Researcher: The target is a glutaredoxin-like protein from Fungi incertae sedis: MAFRSARHVVTLFTKAGQCSLCDEAKHALLRLRKQVDFELKEVDILERENAEFRRLYQYDIPVIHVNGKPAQKHRVVEEKLYRLLTQS

The starting design is a nanobody: QVQLQESGGGLVQAGGSLRLTCALSERRSIYTQLGWFRQPPGKEREFVASLIVIVGRTHYTDSVKGRFTISRDNAENTLYLQMNSLKTEDTAVYYCAAQVLLLDGDPETAEYWGQGTQVTVSS

Co-folded model of the target and the binder:
């Protein structure tokens, strides 16, 4: 039995300050959003409320979740993410 | 180990309200999604509502939209389902469910389920 979402939510975990890999990941997601509809949310792991994800992801940033599930880390592989977002 | 315990079920008149509560036993776990499902008499378990924890995004099945509200109290590690304007077709066993991030090896998730609480809506 699966949790259900009418529209995919893609979460990009980042940290404050200079992060060229995070910038590249965001650009890739914006390119992908031209091809497949989804909501993009950015989560700054350095914010106090995100301490659990800072502990988990601080060495893996950028990290990508789809509908709350871990999907990719370090970079966006657009073809793989496209397939995940379009599978029924 | 994550254990989920529902409470708040019971008998209610149509048009009434109930609030279901789900206690999540493990505070150290990272919950990625939380949700409510129900099993009407003689039917399969069906999705009711969900919450993507980190971003606060909620989703509802069409038949309950506008009447049910899922919410979380992070301090008490508790999930709620506020059910308003109840109808006889809302009669079911309601289950809470949690999706938990596994920290061993590659990031994966596991799903845990409560044992259910009966909600009966009379006309």
């Amino acid at each position: 039995m699966a949790f259900r979402s009418a529209r995919h939510v893609v979460t990009l975990f980042t940290k404050a300050g200079q992060c060229s890999l995070c910038d590249e990941a965001k650009h890739a997601l914006l390119r992908l959003r031209k091809q497949v509809d989804f909501e993009l949310k950015e989560v700054d792991i350095l914010e106090r409320e995100n301490a659990e994800f800072r502990r988990l992801y601080q060495y893996d940033i950028p990290v990508i979740h789809v509908n709350g599930k871990p999907a990719q880390k370090h970079r966006v592989v657009e073809e793989k993410l496209y397939r995940l977002l379009t599978q029924s | 180990q994550v254990q989920l315990q529902e409470s708040g079920g019971g008998l209610v008149q149509a048009g009434g309200s109930l609030r279901l509560t789900c206690a999540l036993s493990e505070r150290r776990s990272i919950y990625t999604q939380l949700g409510w499902f129900r099993q009407p008499p003689g039917k399969e378990r069906e999705f009711v509502a969900s919450l993507i924890v980190i971003v606060g995004r909620t989703h509802y099945t069409d038949s309950v939209k506008g009447r049910f509200t899922i919410s979380r109290d992070n301090a008490e590690n508790t999930l709620y389902l506020q059910m308003n304007s109840l109808k006889t077709e809302d009669t079911a066993v309601y289950y809470c469910a949690a999706q938990v991030l596994l920290l061993d090896g590659d990031p994966e998730t596991a799903e845990y389920w409560g044992q259910g609480t009966q909600v009966t809506v009379s006309s």

How does it sit on the target?

Modeller: Every structure and outcome here is computed, not measured in an assay. Numbering is sequential along each chain, with no antibody scheme.

The target's N-terminal residues, especially Met1 and Phe3, lie against a binder surface that includes Gln33, Phe37, Gln99, Glu111 and Trp113. CDR2 covers the target's strand residues Val9, Phe13, Glu39, Lys41 and Val43. CDR1 reaches the target's helix at Phe53 and its loop at Asn67 and Gly68, while CDR3 meets target Leu56, Lys69 and Pro70.

Researcher: In CDR2, Val55 rests against target Lys41. What does Val55Glu do?

Modeller: Predicted binding is reduced, and the variant has no reliable pose. A salt bridge with lysine might seem available, but valine probably suits the hydrocarbon stem of that side chain, where a carboxylate would be costly to strip of water.

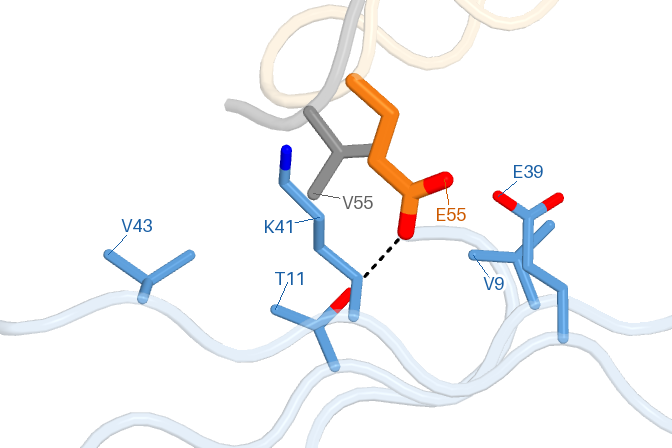
Val55Glu with target Val9, Thr11, Glu39, Lys41 and Val43, showing the old side chain in gray, the new one in orange and the target in blue. These views use one predicted model apiece and draw its polar contacts as dashes; only those that persist from model to model count as bonds in the text.

Researcher: Gln33 in CDR1 touches target Phe3 and hydrogen-bonds to the backbone of target Asn67. How about Gln33Arg?

Modeller: It comes out behind the starting design in the prediction. Its placement is uncertain, but arginine may be too long to keep that backbone bond while fitting beside the aromatic ring.

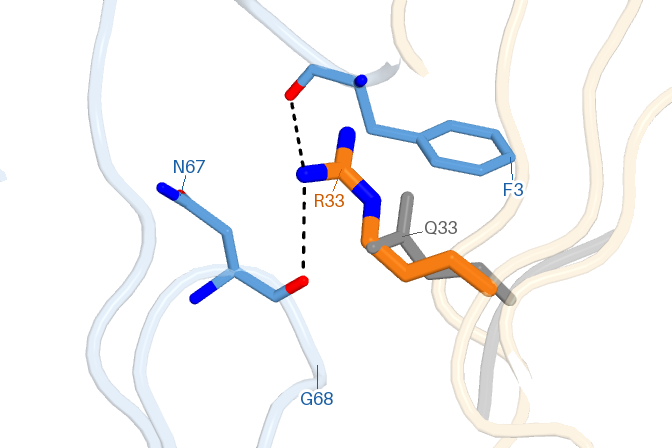
Gln33Arg beside target Phe3, Asn67 and Gly68.

Researcher: What about Gly35Ile+Glu111Pro? Gly35 in CDR1 only grazes target Phe3, while Glu111 in CDR3 lies against it.

Modeller: Predicted binding is greatly reduced, with no dependable arrangement of the complex. Isoleucine might crowd the space for the phenylalanine, or proline might distort CDR3. The pair doesn't separate those possibilities.

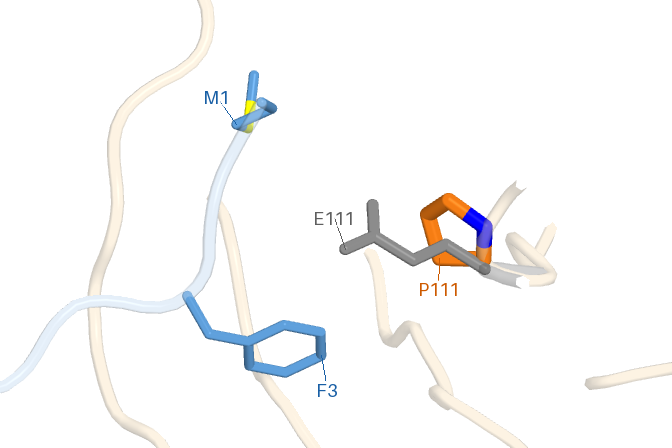
Glu111Pro overlaid on the earlier pose, with target Met1 and Phe3.

Researcher: Leu101 in CDR3 contacts target Leu56 and Pro70. How does Leu101Trp fare?

Modeller: It falls far behind in the prediction. No trustworthy contacts emerge, so I can only infer that the rigid indole is too bulky for a space that accepts leucine.

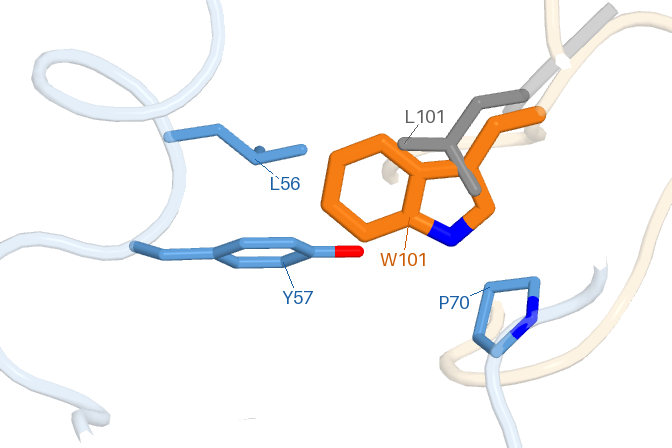
Leu101Trp overlaid on the earlier pose, with target Leu56, Tyr57 and Pro70.

Researcher: Back at binder Val55, against target Lys41, what happens with Val55Tyr?

Modeller: Predicted binding is sharply reduced, and the pose is unresolved. Since both glutamate and tyrosine lose to valine, this spot probably prefers a compact, nonpolar side chain.

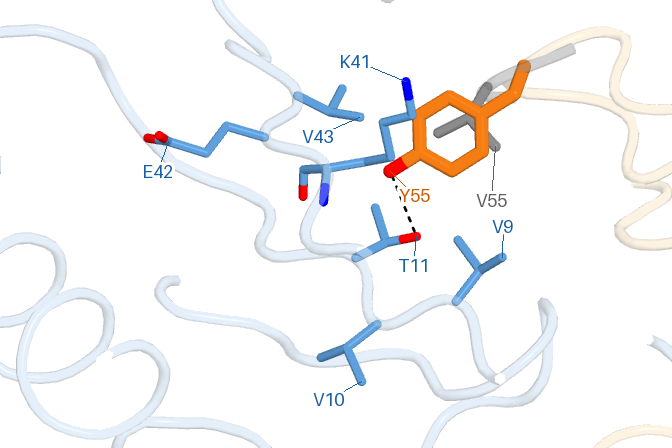
Val55Tyr among target residues including Val9, Thr11, Lys41 and Val43.

Researcher: Ile52 in CDR2 sits against target Val9 and Asn67. What does Ile52Met give?

Modeller: The variant comes out behind in the prediction, without a convincing pose. Methionine is still hydrophobic, but its longer, flexible, unbranched chain may fill this space less well.

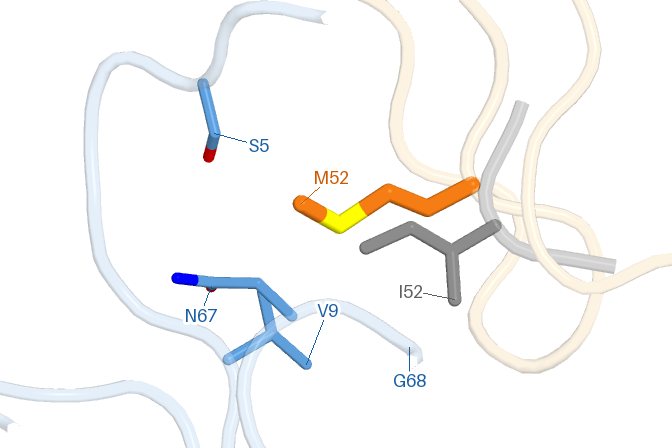
Ile52Met with target Ser5, Val9, Asn67 and Gly68.

Researcher: And Pro107Met, where the CDR3 proline meets target Pro70?

Modeller: Predicted binding is reduced by a large margin, and the binder can't be placed reliably. Proline both offers a compact nonpolar surface and restrains the backbone, so losing it may cost the contact and the loop's shape together.

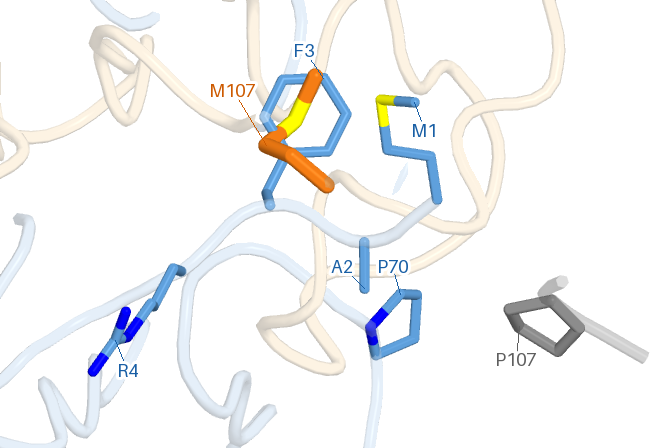
Pro107Met overlaid on the earlier pose, with target Met1 through Arg4 and Pro70.

Researcher: Thr32 in CDR1 lies against target Gly68. What about Thr32Lys?

Modeller: Predicted binding is reduced, so the starting design remains the incumbent. There is no firm pose to inspect, but a glycine allows close approach to the backbone, which probably suits short threonine better than long, charged lysine.

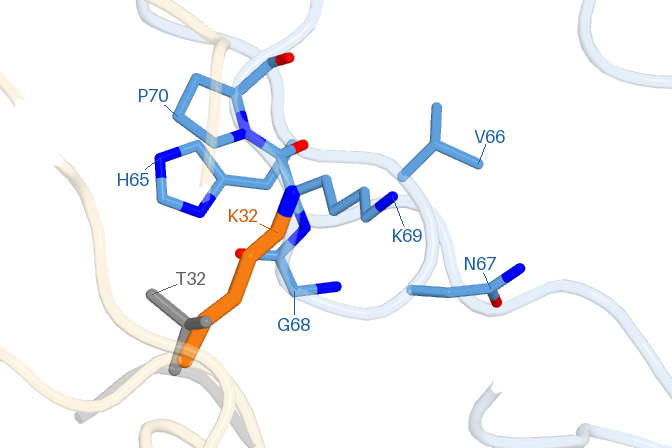
Thr32Lys overlaid on the earlier pose, with target His65 through Pro70.

Researcher: Ile54 in CDR2 touches target Phe13, Val43 and Phe53. How does Ile54Pro compare?

Modeller: It comes out far ahead in the prediction and becomes the incumbent. Proline meets the same hydrophobic residues, and binder Val55 gains contact with target Thr11. Binder Phe37 loses target Ala2, and binder Leu103 loses target Leu56. The ring may hold CDR2 in a shape that fits the strands while still covering the nonpolar patch.

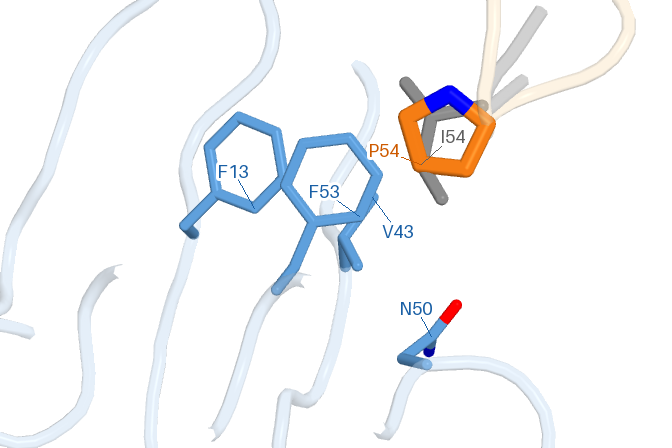
Ile54Pro with target Phe13, Val43, Asn50 and Phe53.

Researcher: With Pro54 kept, what does Ile30Met+Glu111Val do? Ile30 in CDR1 now touches target Phe53 and Leu56, and binder Glu111 touches target Phe3.

Modeller: Predicted binding is essentially unchanged, so the pair isn't kept. Met30 retains both contacts and adds target Glu52, while Val111 stays on target Phe3. Binder Phe37 regains target Ala2, and binder Leu103 replaces Leu101 against target Leu56. The packing seems to shift without a net benefit.

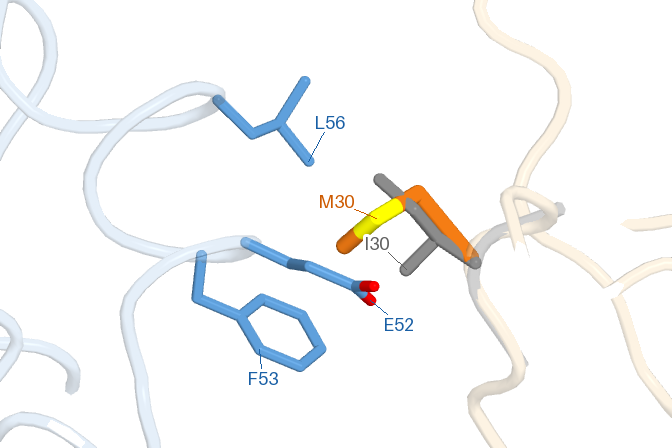
Ile30Met beside target Glu52, Phe53 and Leu56.

Researcher: Binder Ile52 still contacts target Val9 and Asn67. What about Ile52Leu?

Modeller: Predicted binding is improved, and Leu52 joins Pro54 in the incumbent. Leucine has the same partners, and binder Gln99 loses target Lys69, so the contacts don't explain the gain. Branching one carbon farther from the backbone may fit better than isoleucine's shape or methionine's straight chain.

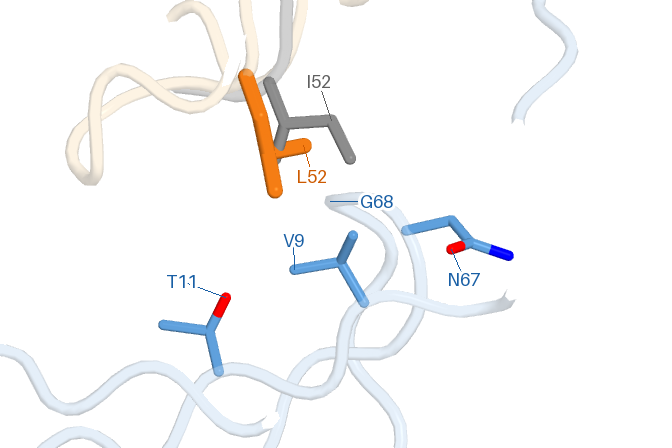
Ile52Leu with target Val9, Thr11, Asn67 and Gly68.

Researcher: Binder Thr32 now both touches target Gly68 and hydrogen-bonds to its backbone. How does Thr32Gln do?

Modeller: It lands far behind the incumbent in the prediction, with no settled pose. Glutamine can form hydrogen bonds too, but like lysine it probably carries its polar group too far out for this close contact.

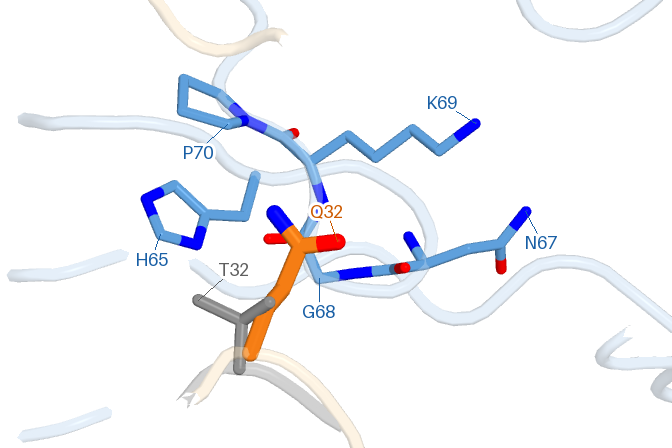
Thr32Gln overlaid on the earlier pose, with target His65 and Asn67 through Pro70.

Researcher: In the incumbent, Glu111 rests on target Met1. What happens when Glu111Lys reverses its charge?

Modeller: Predicted binding is about the same, and glutamate stays. Lysine hydrogen-bonds to the backbone of target Met1 and lies against target Phe3. Binder Phe47 also gains target Phe3, and binder His59 gains target Arg4 and Ala6. The added contacts bring no clear advantage, and the sign of the charge here seems to matter little.

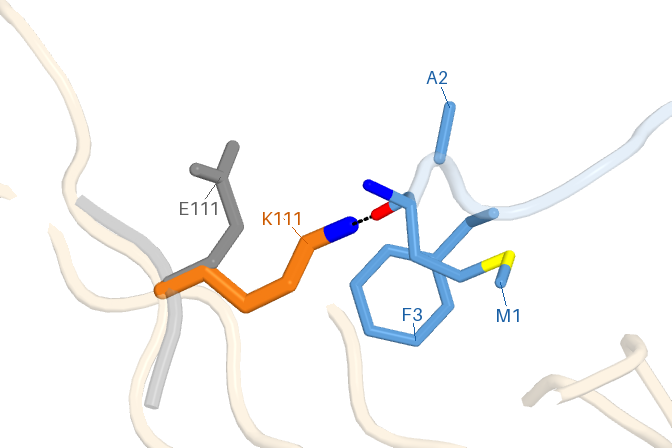
Glu111Lys beside target Met1, Ala2 and Phe3.

Researcher: What about Arg28Phe+Ala97His? Arg28 in CDR1 has no consistent target contact, and Ala97 in CDR3 touches target Phe3.

Modeller: Predicted binding is greatly reduced, and no credible pose emerges. Histidine may intrude on the room that alanine leaves for the target's ring, though an effect of Phe28 on CDR1 can't be excluded.

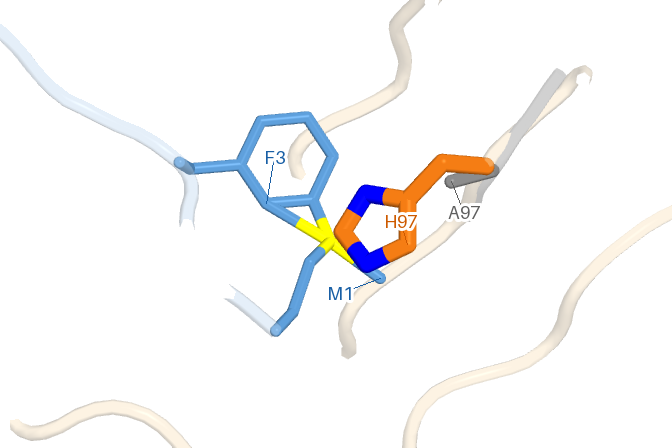
Ala97His overlaid on the earlier pose, with target Met1 and Phe3.

Researcher: Binder Leu52 meets target Val9 and Asn67, and Gln99 in CDR3 meets target Phe3. How does Leu52Ile+Gln99Gly fare?

Modeller: It comes out far behind in the prediction, and its contacts are uncertain. Returning to isoleucine undoes an earlier gain, while glycine removes a side chain from beside target Phe3 and may loosen CDR3. Both could contribute, in unknown shares.

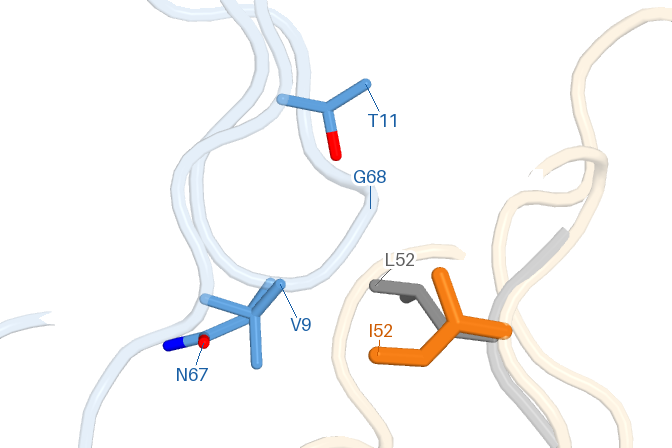
Leu52Ile overlaid on the earlier pose, with target Val9, Thr11, Asn67 and Gly68.

Researcher: Binder Pro54 covers target Phe13, Val43 and Phe53. What does Pro54Thr do?

Modeller: Predicted binding is reduced, so proline stays. Of those partners, threonine keeps only Phe53. Binder Val55 loses target Thr11 and binder Glu111 loses target Met1, although binder His59 gains target Ala6. A more polar, less constrained residue probably serves both the hydrophobic patch and the loop's shape less well.

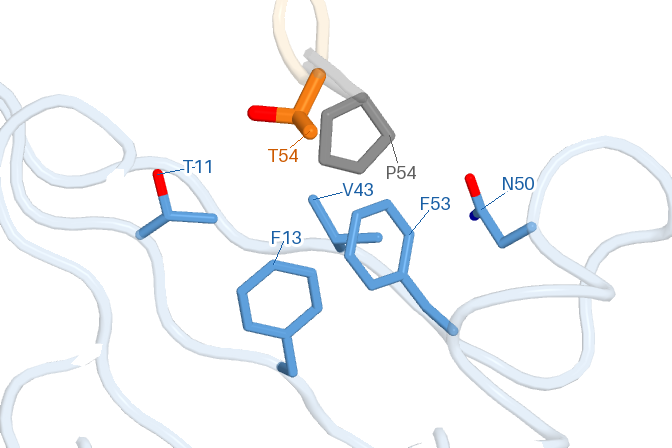
Pro54Thr with target Thr11, Phe13, Val43, Asn50 and Phe53.

Researcher: In CDR2, Gly56 has no lasting target contact, and Arg57 forms a salt bridge with target Glu39. What about Gly56Arg+Arg57Thr?

Modeller: Predicted binding is improved, and both edits enter the incumbent. Arg56 finds no regular partner, and Thr57 only brushes target Val9, Glu39 and Lys41. The salt bridge is gone, so the contacts offer no direct explanation. Arg57 lay near target Lys41 in the starting design, which makes relief of charge repulsion a possibility, but neither edit can be credited alone.

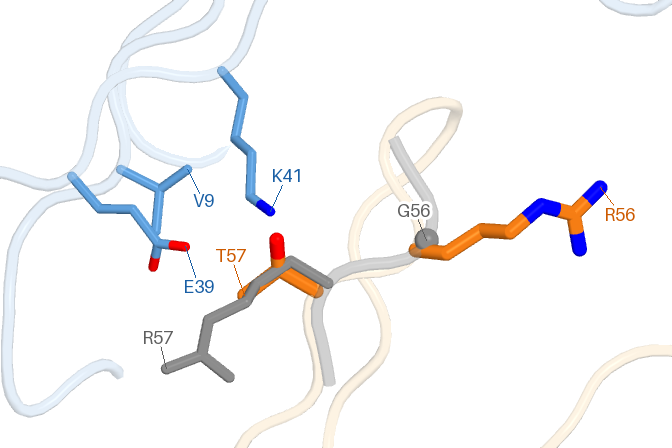
Gly56Arg+Arg57Thr with target Val9, Glu39 and Lys41.

Researcher: Tyr31 in CDR1 grazes target Phe53, and binder Glu111 now lies against target Phe3. How does Tyr31Ile+Glu111Val compare?

Modeller: It comes out ahead in the prediction, and both edits are kept. Ile31 still only skims target Phe53, and Val111 rests on target Phe3. A nonpolar valine could suit that ring, but it brought no net gain alongside Ile30Met, so the benefit may lie with Ile31 or with the combination.

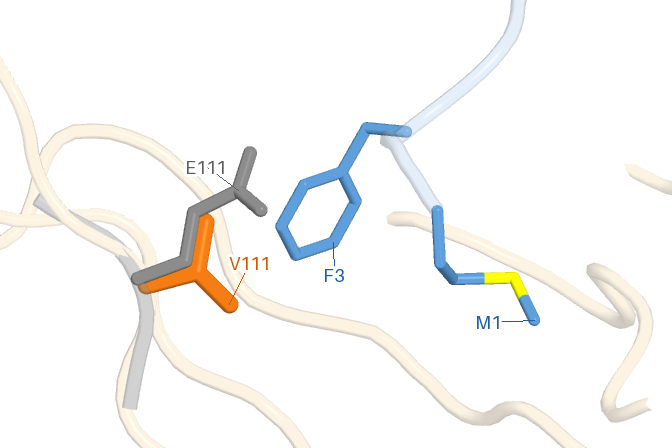
Glu111Val beside target Met1 and Phe3.

Researcher: Which design is best overall?

Modeller: That variant, which carries Tyr31Ile+Ile52Leu+Ile54Pro+Gly56Arg+Arg57Thr+Glu111Val. Its predicted binding is greatly improved over the start, and its interface is modelled with confidence. Its sequence is: QVQLQESGGGLVQAGGSLRLTCALSERRSIITQLGWFRQPPGKEREFVASLLVPVRTTHYTDSVKGRFTISRDNAENTLYLQMNSLKTEDTAVYYCAAQVLLLDGDPETAVYWGQGTQVTVSS

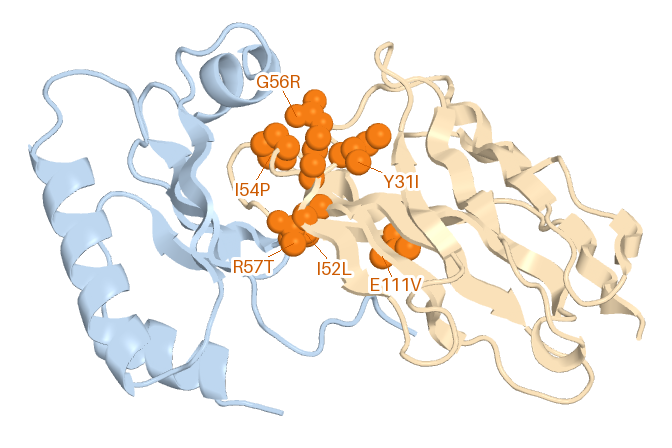
The whole final complex, with the target in pale blue, the binder in pale orange and the side chains that differ from the start as orange spheres.

Researcher: What does this target want from a binder?

Modeller: The predictions favor compact, nonpolar CDR2 side chains over the target's strands. The clearest case is binder Pro54 on target Phe13, Val43 and the neighboring helix's Phe53. Beside it, binder Leu52 suits target Val9 and Asn67, and binder Val55 suits target Thr11 and Lys41. The salt bridge to target Glu39 appears dispensable, at least with Arg56 and Thr57 together in the binder.

At the target's Asn67 and Gly68, they favor neutral polar side chains of the right length to bond to the backbone, as binder Gln33 and Thr32 do. They also favor keeping binder Leu101 and Pro107 against target Pro70. Target Phe3 is surrounded by binder Gln33, Phe37, Ser50, Gln99 and Val111, with position 111 also tolerating glutamate or lysine.

The predictions argue against the longer or bulkier replacements at binder positions 32, 33, 52, 55 and 101, and against giving up the prolines at 54 and 107. Adding bulk at 35 or 97, removing the side chain at 99 and placing proline at 111 also look risky, though that evidence comes only from paired edits.